The target is an EthD domain-containing protein from Leotiomycetes: MPALITLLYPAVEFDLDYYLNSHMKLVQEKWGKSGLRSWSVTKLDPSSGNIAQCSLVWDSVEAFQNAVTSEVGASVMADIANYTKGKPSTIVGEIVGTS

The starting binder is a nanobody, numbered sequentially along its chain: EVQLVESGGGLVQAGGSLRLSCAASGFDFEAAIMYWYRQAPGKEREWVAAISMLIPARYADSVKGRFTISRDNSKNTVYLQMNSLKPEDTAVYYCNVRFVDRSGVLEDYWGQGTQVTVSS

Predicted starting complex, target first:
């Protein structure tokens, strides 16, 4: 089952330029052949309490979990400190319908 | 200077419990990804658990339901609570951190390890 992983970043220190121009390029480089299908980054209305959202579509929840805990995934996870001091919320789901 | 110091290992009977600690310094602990690995005699080092602010606690299949990783950001310490221990859990347990510096270089640091011995 394809999976949707949603990361919500709180409206605290968040370097959007680094995120788009460095972090997401790293994500594509490191996970693009490990089951990551697509991603999008949304700038959010600050009234929500969050400033950014990343939506990742993966081949499966298991593919995401394996990629994150792999040696290759460690460099992606280690890069988080370079763009935020906030604690993002991670929401994991299976895609059960599309248009 | 990055330092990782593991403690809490020892000898325990099967079915028993131990709690490992890894005291960390020299990096932004709250934003880091922390790992536990183990290496049994004659085997390759294997991943056991991971924790970060981004990833919910994640475990190798062999330890799911028995081990719990946690962190205390005020003490810059990561823990591994090991319950229902089995002889096959006997290994040296290592704390590990990885992060990317300003130059884009992956930094990879390991503690010295702490021995866990589970007797039957």
């Amino acid at each position: 089952m394809p999976a949707l992983i949603t990361l919500l970043y709180p409206a605290v220190e968040f370097d959007l330029d680094y995120y788009l121009n460095s972090h997401m390029k790293l994500v594509q480089e490191k996970w693009g052949k490990s089951g990551l299908r697509s991603w999008s980054v949304t700038k959010l209305d600050p009234s929500s309490g969050n400033i950014a959202q990343c939506s990742l579509v993966w081949d499966s929840v298991e593919a995401f979990q394996n990629a994150v805990t792999s040696e290759v995934g460690a460099s992606v996870m280690a890069d988080i400190a370079n763009y935020t001091k906030g604690k993002p919320s991670t929401i994991v789901g299976e895609i059960v319908g599309t248009s | 200077e990055v330092q990782l110091v593991e403690s809490g290992g020892g000898l325990v009977q099967a079915g028993g419990s131990l709690r490992l600690s890894c005291a960390a310094s020299g990096f932004d602990f709250e934003a880091a990804i922390m790992y536990w690995y183990r290496q049994a005699p004659g085997k390759e080092r294997e991943w056991v658990a991971a924790i970060s602010m981004l990833i919910p606690a994640r475990y190798a299949d062999s330890v799911k339901g028995r081990f719990t990783i946690s962190r205390d950001n005020s003490k810059n310490t990561v823990y591994l609570q090991m319950n229902s221990l089995k002889p096959e859990d006997t290994a040296v347990y290592y704390c590990n951190v990885r992060f990317v510096d300003r130059s884009g270089v992956l930094e990879d640091y390991w503690g010295q390890g702490t021995q866990v011995t589970v007797s039957s």

Every structure and effect on binding described here is a computed estimate, and none has been measured.

What happens when the binder's Ile55 changes to Arg in CDR2 and Phe99 to Met in CDR3? Predicted affinity is lower. Neither this mutant nor the starting design has a reliable pose, so contacts cannot explain the difference. The start remains the baseline, the best design so far.

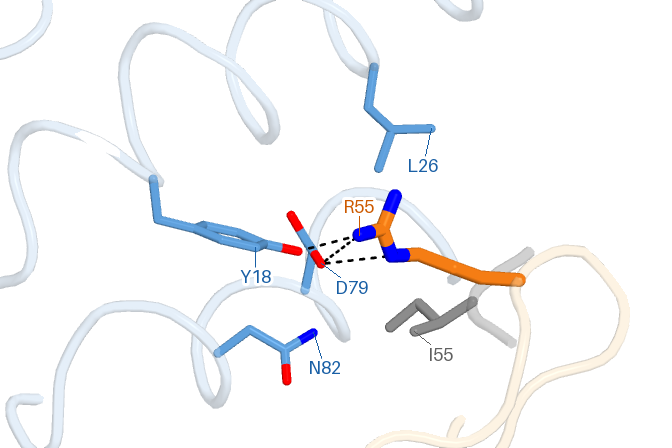
Ile55 to Arg, with the old binder laid onto the new pose near target Tyr18, Leu26, Asp79 and Asn82 (old side chain gray, new orange, target blue). In every panel, a dashed line is a polar contact in that particular model; the text follows the consensus of the predictions, so the two can differ.

How does the binder fare with Tyr35 to Arg in CDR1 and Asp101 to Gln in CDR3? The pair is predicted to destabilize the complex and is dropped. The binder's placement is still uncertain, leaving no structural explanation.

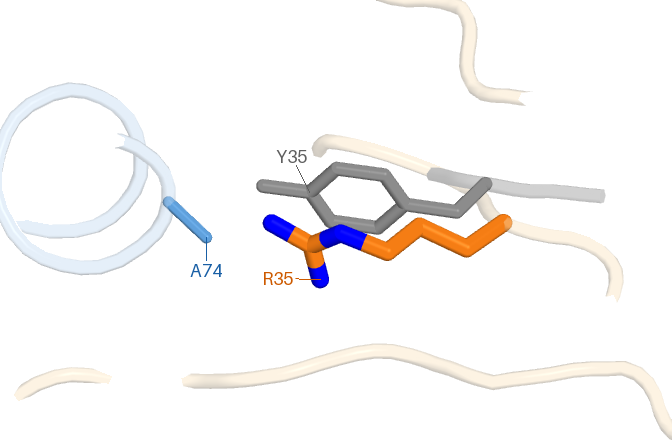
Tyr35 to Arg, near target Ala74.

What about Ala31 to Leu in CDR1 together with Arg58 to Lys in CDR2? The modelled interface improves, and this mutant becomes the baseline. A credible pose emerges, in which Leu31 lies against the target's Ile80, while Lys58 rests on the target's Gln65 and hydrogen-bonds to its Asn66. Leucine offers more hydrophobic surface than alanine and lysine suits polar neighbours, but their contributions cannot be separated.

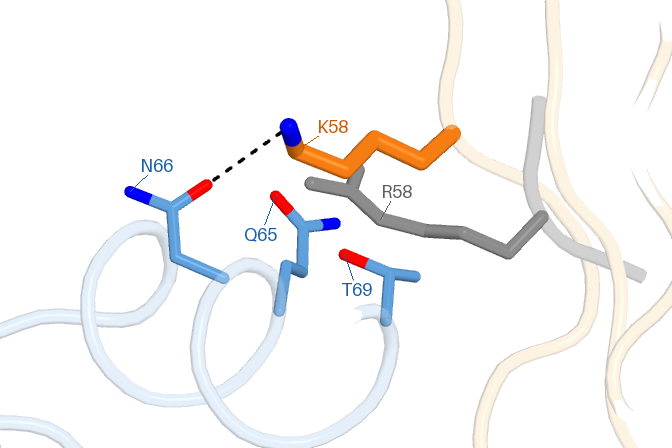
Arg58 to Lys, beside target Gln65, Asn66 and Thr69.

What follows from Leu31 to Pro, combined with Leu106 to Tyr in CDR3? Predicted affinity is much lower, and both are discarded. The baseline's leucines touch the target's Ile80 and Glu71, respectively, whereas the mutant has no dependable pose. Proline may distort CDR1, though either replacement could be responsible.

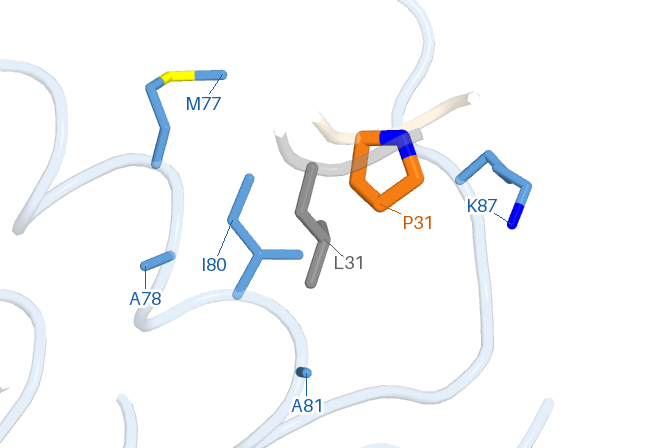
Leu31 to Pro, with target Met77, Ile80, Ala81 and Lys87.

Does Met53 to Ile in CDR2 make a difference? It is predicted to stabilize the complex and is kept. Both side chains nestle against the target's Met77, Lys87 and Pro88, but with isoleucine the backbone also hydrogen-bonds to the target's Thr90. The stiffer, β-branched residue may hold the loop in position for that bond.

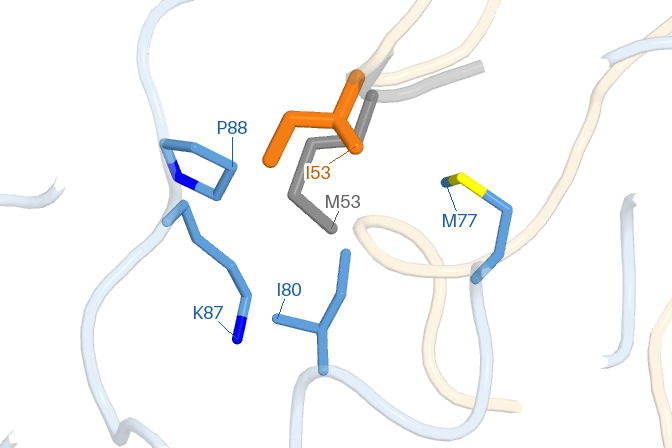
Met53 to Ile, among target Met77, Ile80, Lys87 and Pro88.

What does Asp28 to Asn do in CDR1? The modelled interface deteriorates sharply, so aspartate stays. Asp28 has no consistent contact with the target, yet the mutant loses its well-defined pose. The contacts do not explain this, although the negative charge might matter indirectly.

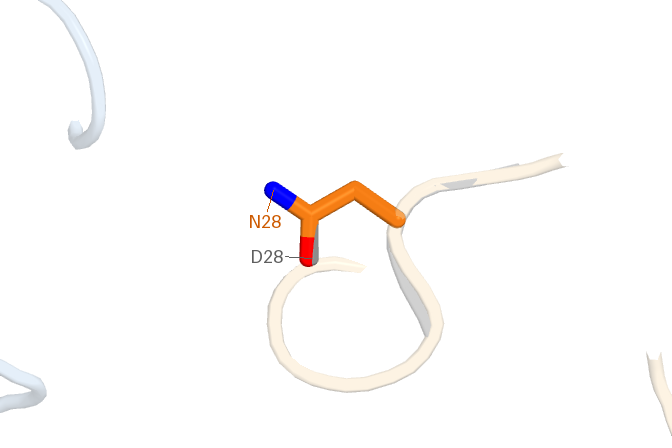
Asp28 to Asn, laid onto the earlier pose, with no target residue close enough to draw.

How does Leu54 to Phe in CDR2 turn out? Predicted affinity falls steeply, and leucine is retained. Leu54 sits in a hydrophobic patch formed by the target's Leu7, Val68 and Met77, while the mutant cannot be placed reliably. A rigid aromatic ring is probably the wrong size or shape here.

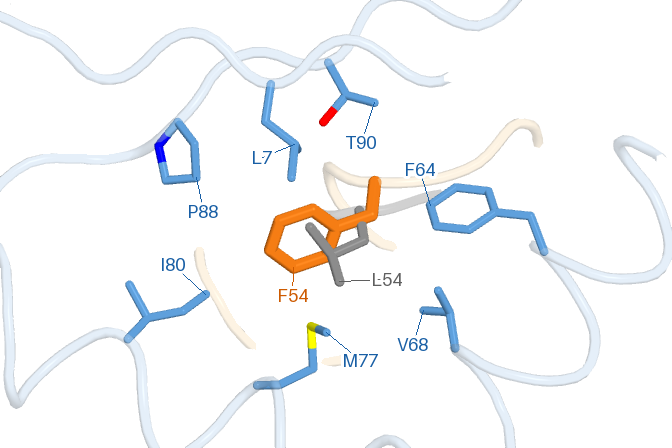
Leu54 to Phe, with target Leu7, Phe64, Val68 and Met77.

Suppose Ile53 returns to Met while Lys58 changes to Ser: what then? The pair is predicted to destabilize the complex, and the baseline stands. Met53 keeps its packing partners but lacks the backbone bond to target Thr90. Ser58 still touches target Gln65 but seems too short to bond to Asn66. A new salt bridge from binder Glu30 to target Lys87 apparently does not compensate.

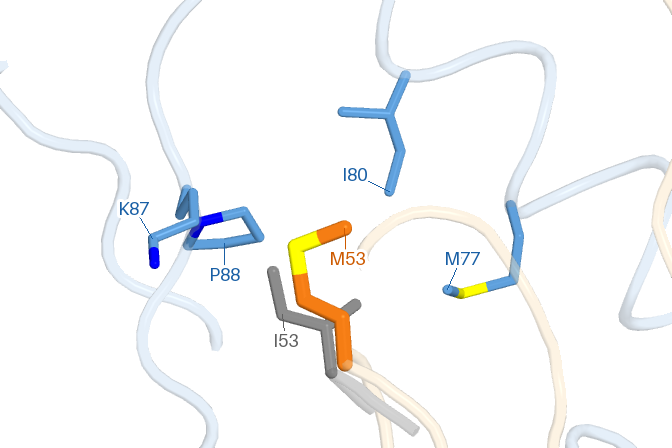
Ile53 to Met, among target Met77, Ile80, Lys87 and Pro88.

What is the effect of Arg98 to Lys with Leu106 to Tyr, both in CDR3? Predicted affinity is higher, and both are carried forward. Arg98 only grazes the target's Thr69 and Ala74, and Lys98 has no lasting contact. Tyr106 covers the target's Ala74 as well as Glu71, and binder Ile33 gains contact with target Thr69. The broad ring plausibly helps, though it is not tested alone. The result also suggests that Pro31 caused the earlier loss involving Tyr106.

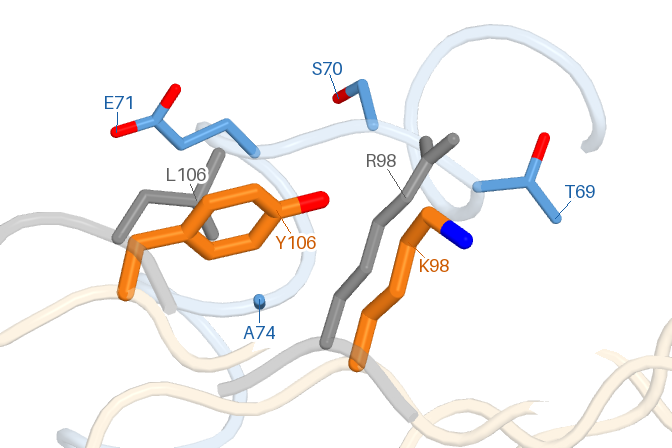
Leu106 to Tyr and Arg98 to Lys, near target Thr69, Ser70, Glu71 and Ala74.

What comes of Ile33 to Phe in CDR1? The modelled interface deteriorates greatly, and the replacement is rejected. Ile33 fits against the target's Thr69, Ala74 and Met77, but no trustworthy pose survives with phenylalanine. There is probably too little room for the ring.

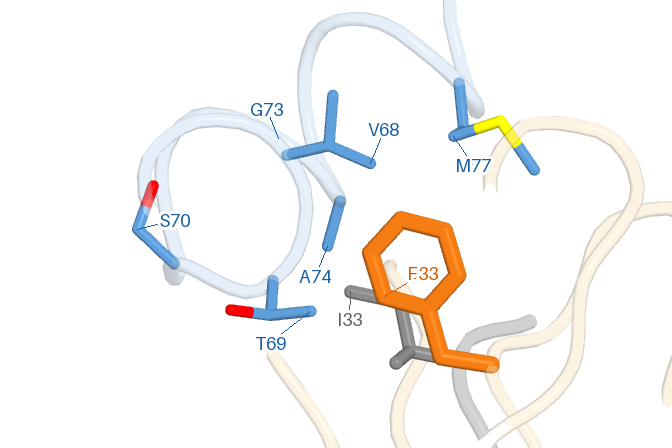
Ile33 to Phe, with target Thr69, Gly73, Ala74 and Met77.

Does Ser52 to Ala in CDR2 matter? It is predicted to stabilize the complex and joins the baseline. Both residues touch the target's Met77, so the contacts alone give no reason. Removing a hydroxyl beside this nonpolar side chain may reduce the cost of shedding water.

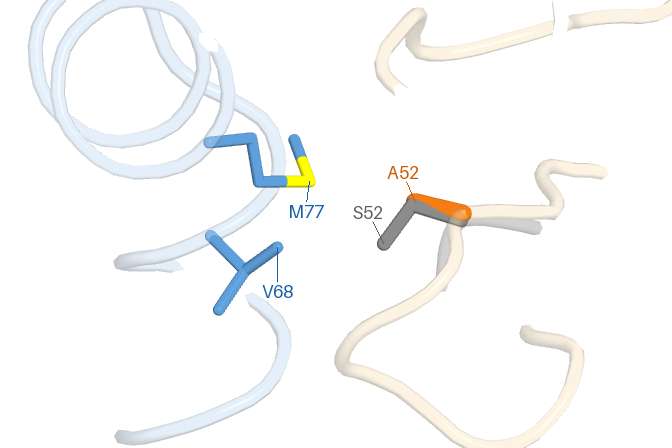
Ser52 to Ala, beside target Val68 and Met77.

Where do Leu54 to Pro and Tyr106 to Gln lead? Predicted affinity is far lower, so neither is adopted. The pose becomes uncertain once both residues are gone: the leucine against target Leu7, Val68 and Met77, and the tyrosine against target Glu71 and Ala74. Both replacements remove nonpolar surface, and proline also constrains the backbone, so either could be at fault.

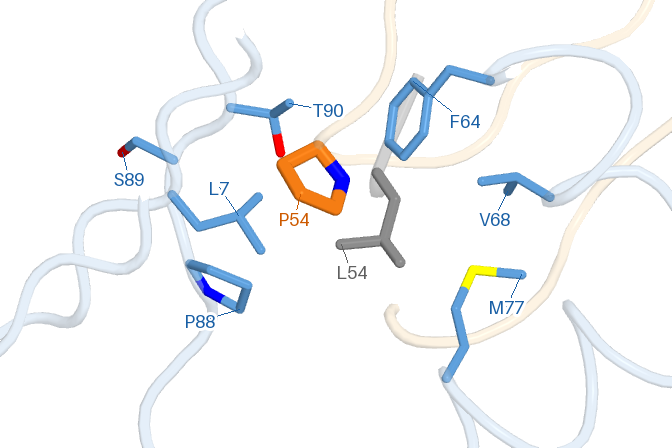
Leu54 to Pro, laid onto the earlier pose, near target Leu7, Val68 and Met77.

And Lys58 to Ser paired with Tyr106 to Lys? This mutant is predicted to destabilize the complex severely and is set aside. Ser58 loses the hydrogen bonds that lysine now makes to the target's Asn66 and Thr69. Lys106 touches the target's Glu71 without forming a salt bridge and gives up Ala74. Binder Leu54 also loses target Val68, and new contacts from binder Glu30 and Tyr35 seem unable to offset these losses.

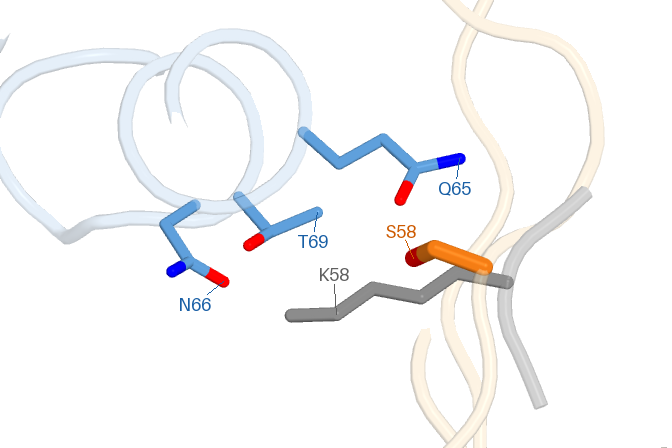
Lys58 to Ser, beside target Gln65, Asn66 and Thr69.

How does Ile53 to Met behave alongside Lys58 to Arg? The modelled interface deteriorates markedly, leaving the baseline unchanged. Arg58 preserves lysine's contacts. Met53, however, touches target Ile80 and Pro88 while losing Met77, Lys87 and the backbone bond to Thr90, and binder Ala52 loses target Met77 too. Methionine is therefore the likelier cause.

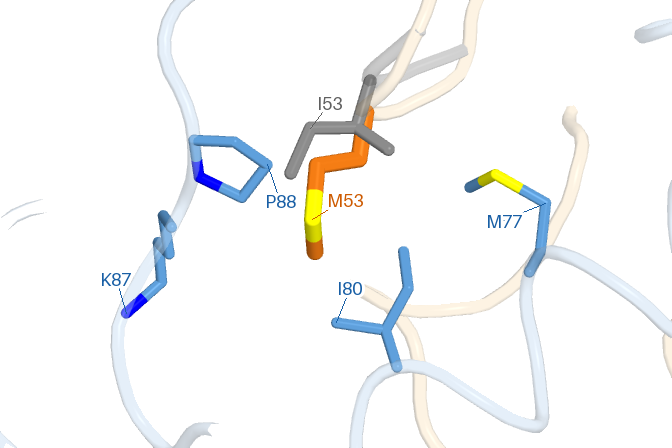
Ile53 to Met, with target Met77, Ile80, Lys87 and Pro88.

What results from Ala57 to Gly in CDR2? Predicted affinity is higher, and glycine is carried forward. Alanine only brushes the target's Gln65, whereas glycine hydrogen-bonds to it through the backbone. Glycine's flexibility may allow this bond, which seems to outweigh the lost contact between binder Ile55 and target Phe64.

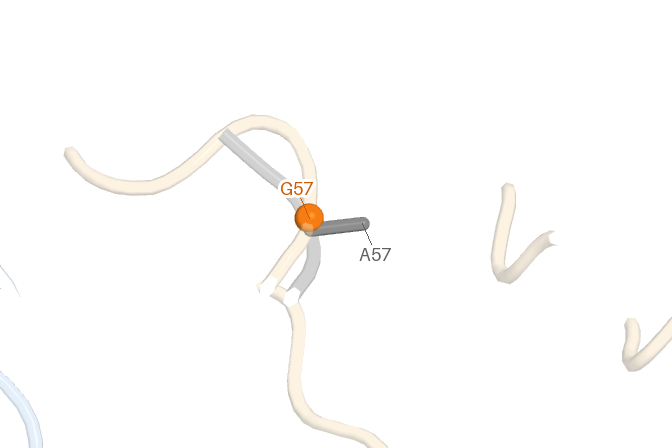
Ala57 to Gly, with no target residue close enough to draw.

What does Lys58 to Arg do by itself? Predicted affinity is essentially unchanged, and lysine stays. Arginine keeps the hydrogen bonds to the target's Asn66 and Thr69 and adds one to the backbone of its Gln65. Binder Ile55 regains target Phe64, but Gly57 loses its bond to target Gln65, so the changes may cancel. Either long, basic side chain appears to suit this site.

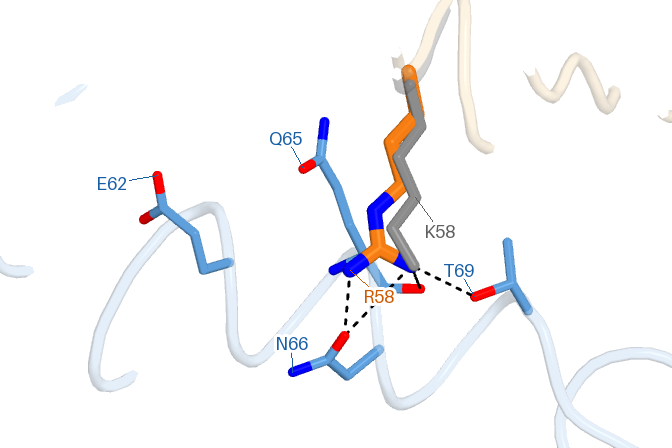
Lys58 to Arg, near target Glu62, Gln65, Asn66 and Thr69.

What happens with Leu31 to Met and Leu54 to Ile? Together they are predicted to destabilize the complex strongly, and both leucines remain. Met31 keeps the target's Ile80 and Lys87, and Ile54 adds the target's Phe64 and Thr90 to leucine's partners. Yet binder Ala52 loses target Met77, and Ile53 loses target Pro88 and the bond to Thr90. Branching nearer the backbone at position 54 may displace CDR2, though Met31 could contribute.

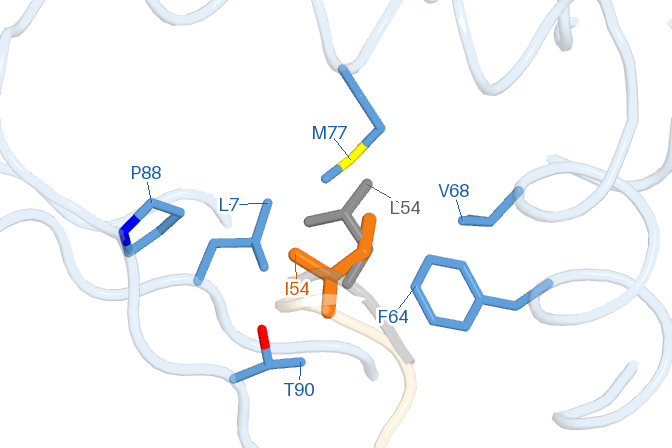
Leu54 to Ile, among target Leu7, Phe64, Val68, Met77 and Thr90.

How does Tyr106 to His compare with the baseline? Predicted affinity is much lower, so tyrosine is kept. Histidine gains a hydrogen bond to the target's Glu71 but no longer covers its Ala74, and binder Ala52 and Ile53 both lose target Met77. The smaller, more polar ring may let the whole binder shift.

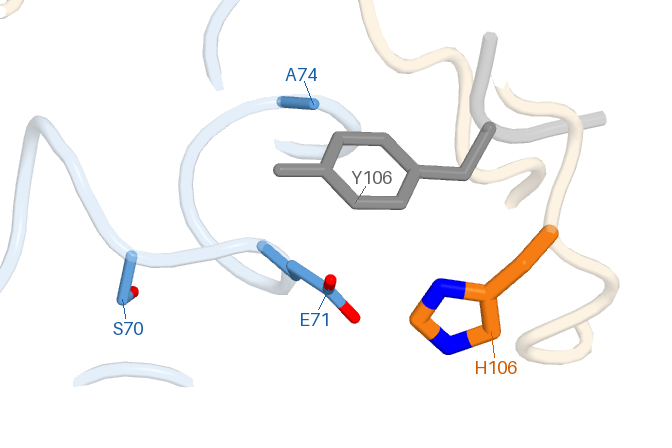
Tyr106 to His, beside target Ser70, Glu71 and Ala74.

What about Glu30 to Met in CDR1? The modelled interface deteriorates, and glutamate stays. Both side chains lie against the target's Lys87, but in the mutant binder Leu31 loses its own contact with that lysine. Glutamate's opposite charge may help hold the lysine in place, even without a salt bridge in the baseline.

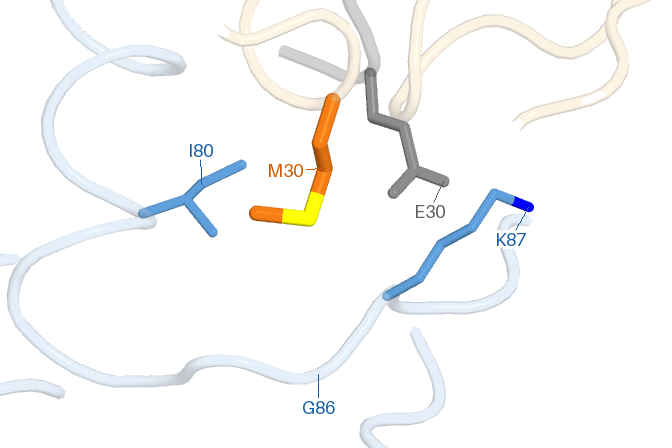
Glu30 to Met, near target Ile80, Gly86 and Lys87.

The best design overall carries Ala31 to Leu, Ser52 to Ala, Met53 to Ile, Ala57 to Gly, Arg58 to Lys, Arg98 to Lys and Leu106 to Tyr. It has a confidently modelled interface and far higher predicted affinity than the start: EVQLVESGGGLVQAGGSLRLSCAASGFDFELAIMYWYRQAPGKEREWVAAIAILIPGKYADSVKGRFTISRDNSKNTVYLQMNSLKPEDTAVYYCNVKFVDRSGVYEDYWGQGTQVTVSS

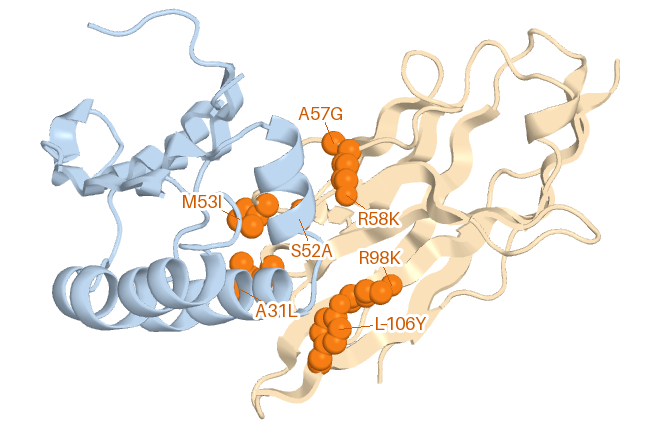
The final complex, with the target pale blue, the binder pale orange and side chains that differ from the start as orange spheres.

For this target, the predictions favor closely fitting aliphatic side chains around its Met77: binder Ile33, Ala52, Ile53 and Leu54, with the leucine also reaching target Leu7 and Val68. They favor a CDR2 backbone able to hydrogen-bond to target Thr90 and Gln65, apparently helped by Ile53 and Gly57.

Around this core, they favor binder Leu31 against target Ile80, acidic Glu30 beside target Lys87, and Lys or Arg at position 58 for target Asn66 and Thr69. Binder Tyr106 suits target Glu71 and Ala74, and Asp28 is worth keeping despite its lack of steady contact.

The predictions argue against Phe at binder positions 33 or 54, Met at 30 or 53, Asn at 28 and His at 106. Pro at 31 or 54, Ile at 54, Met at 31, Ser at 58 and Lys or Gln at 106 are also suspect, though seen only in combinations. An added contact seems to be worth little if it disturbs the packing around the target's Met77.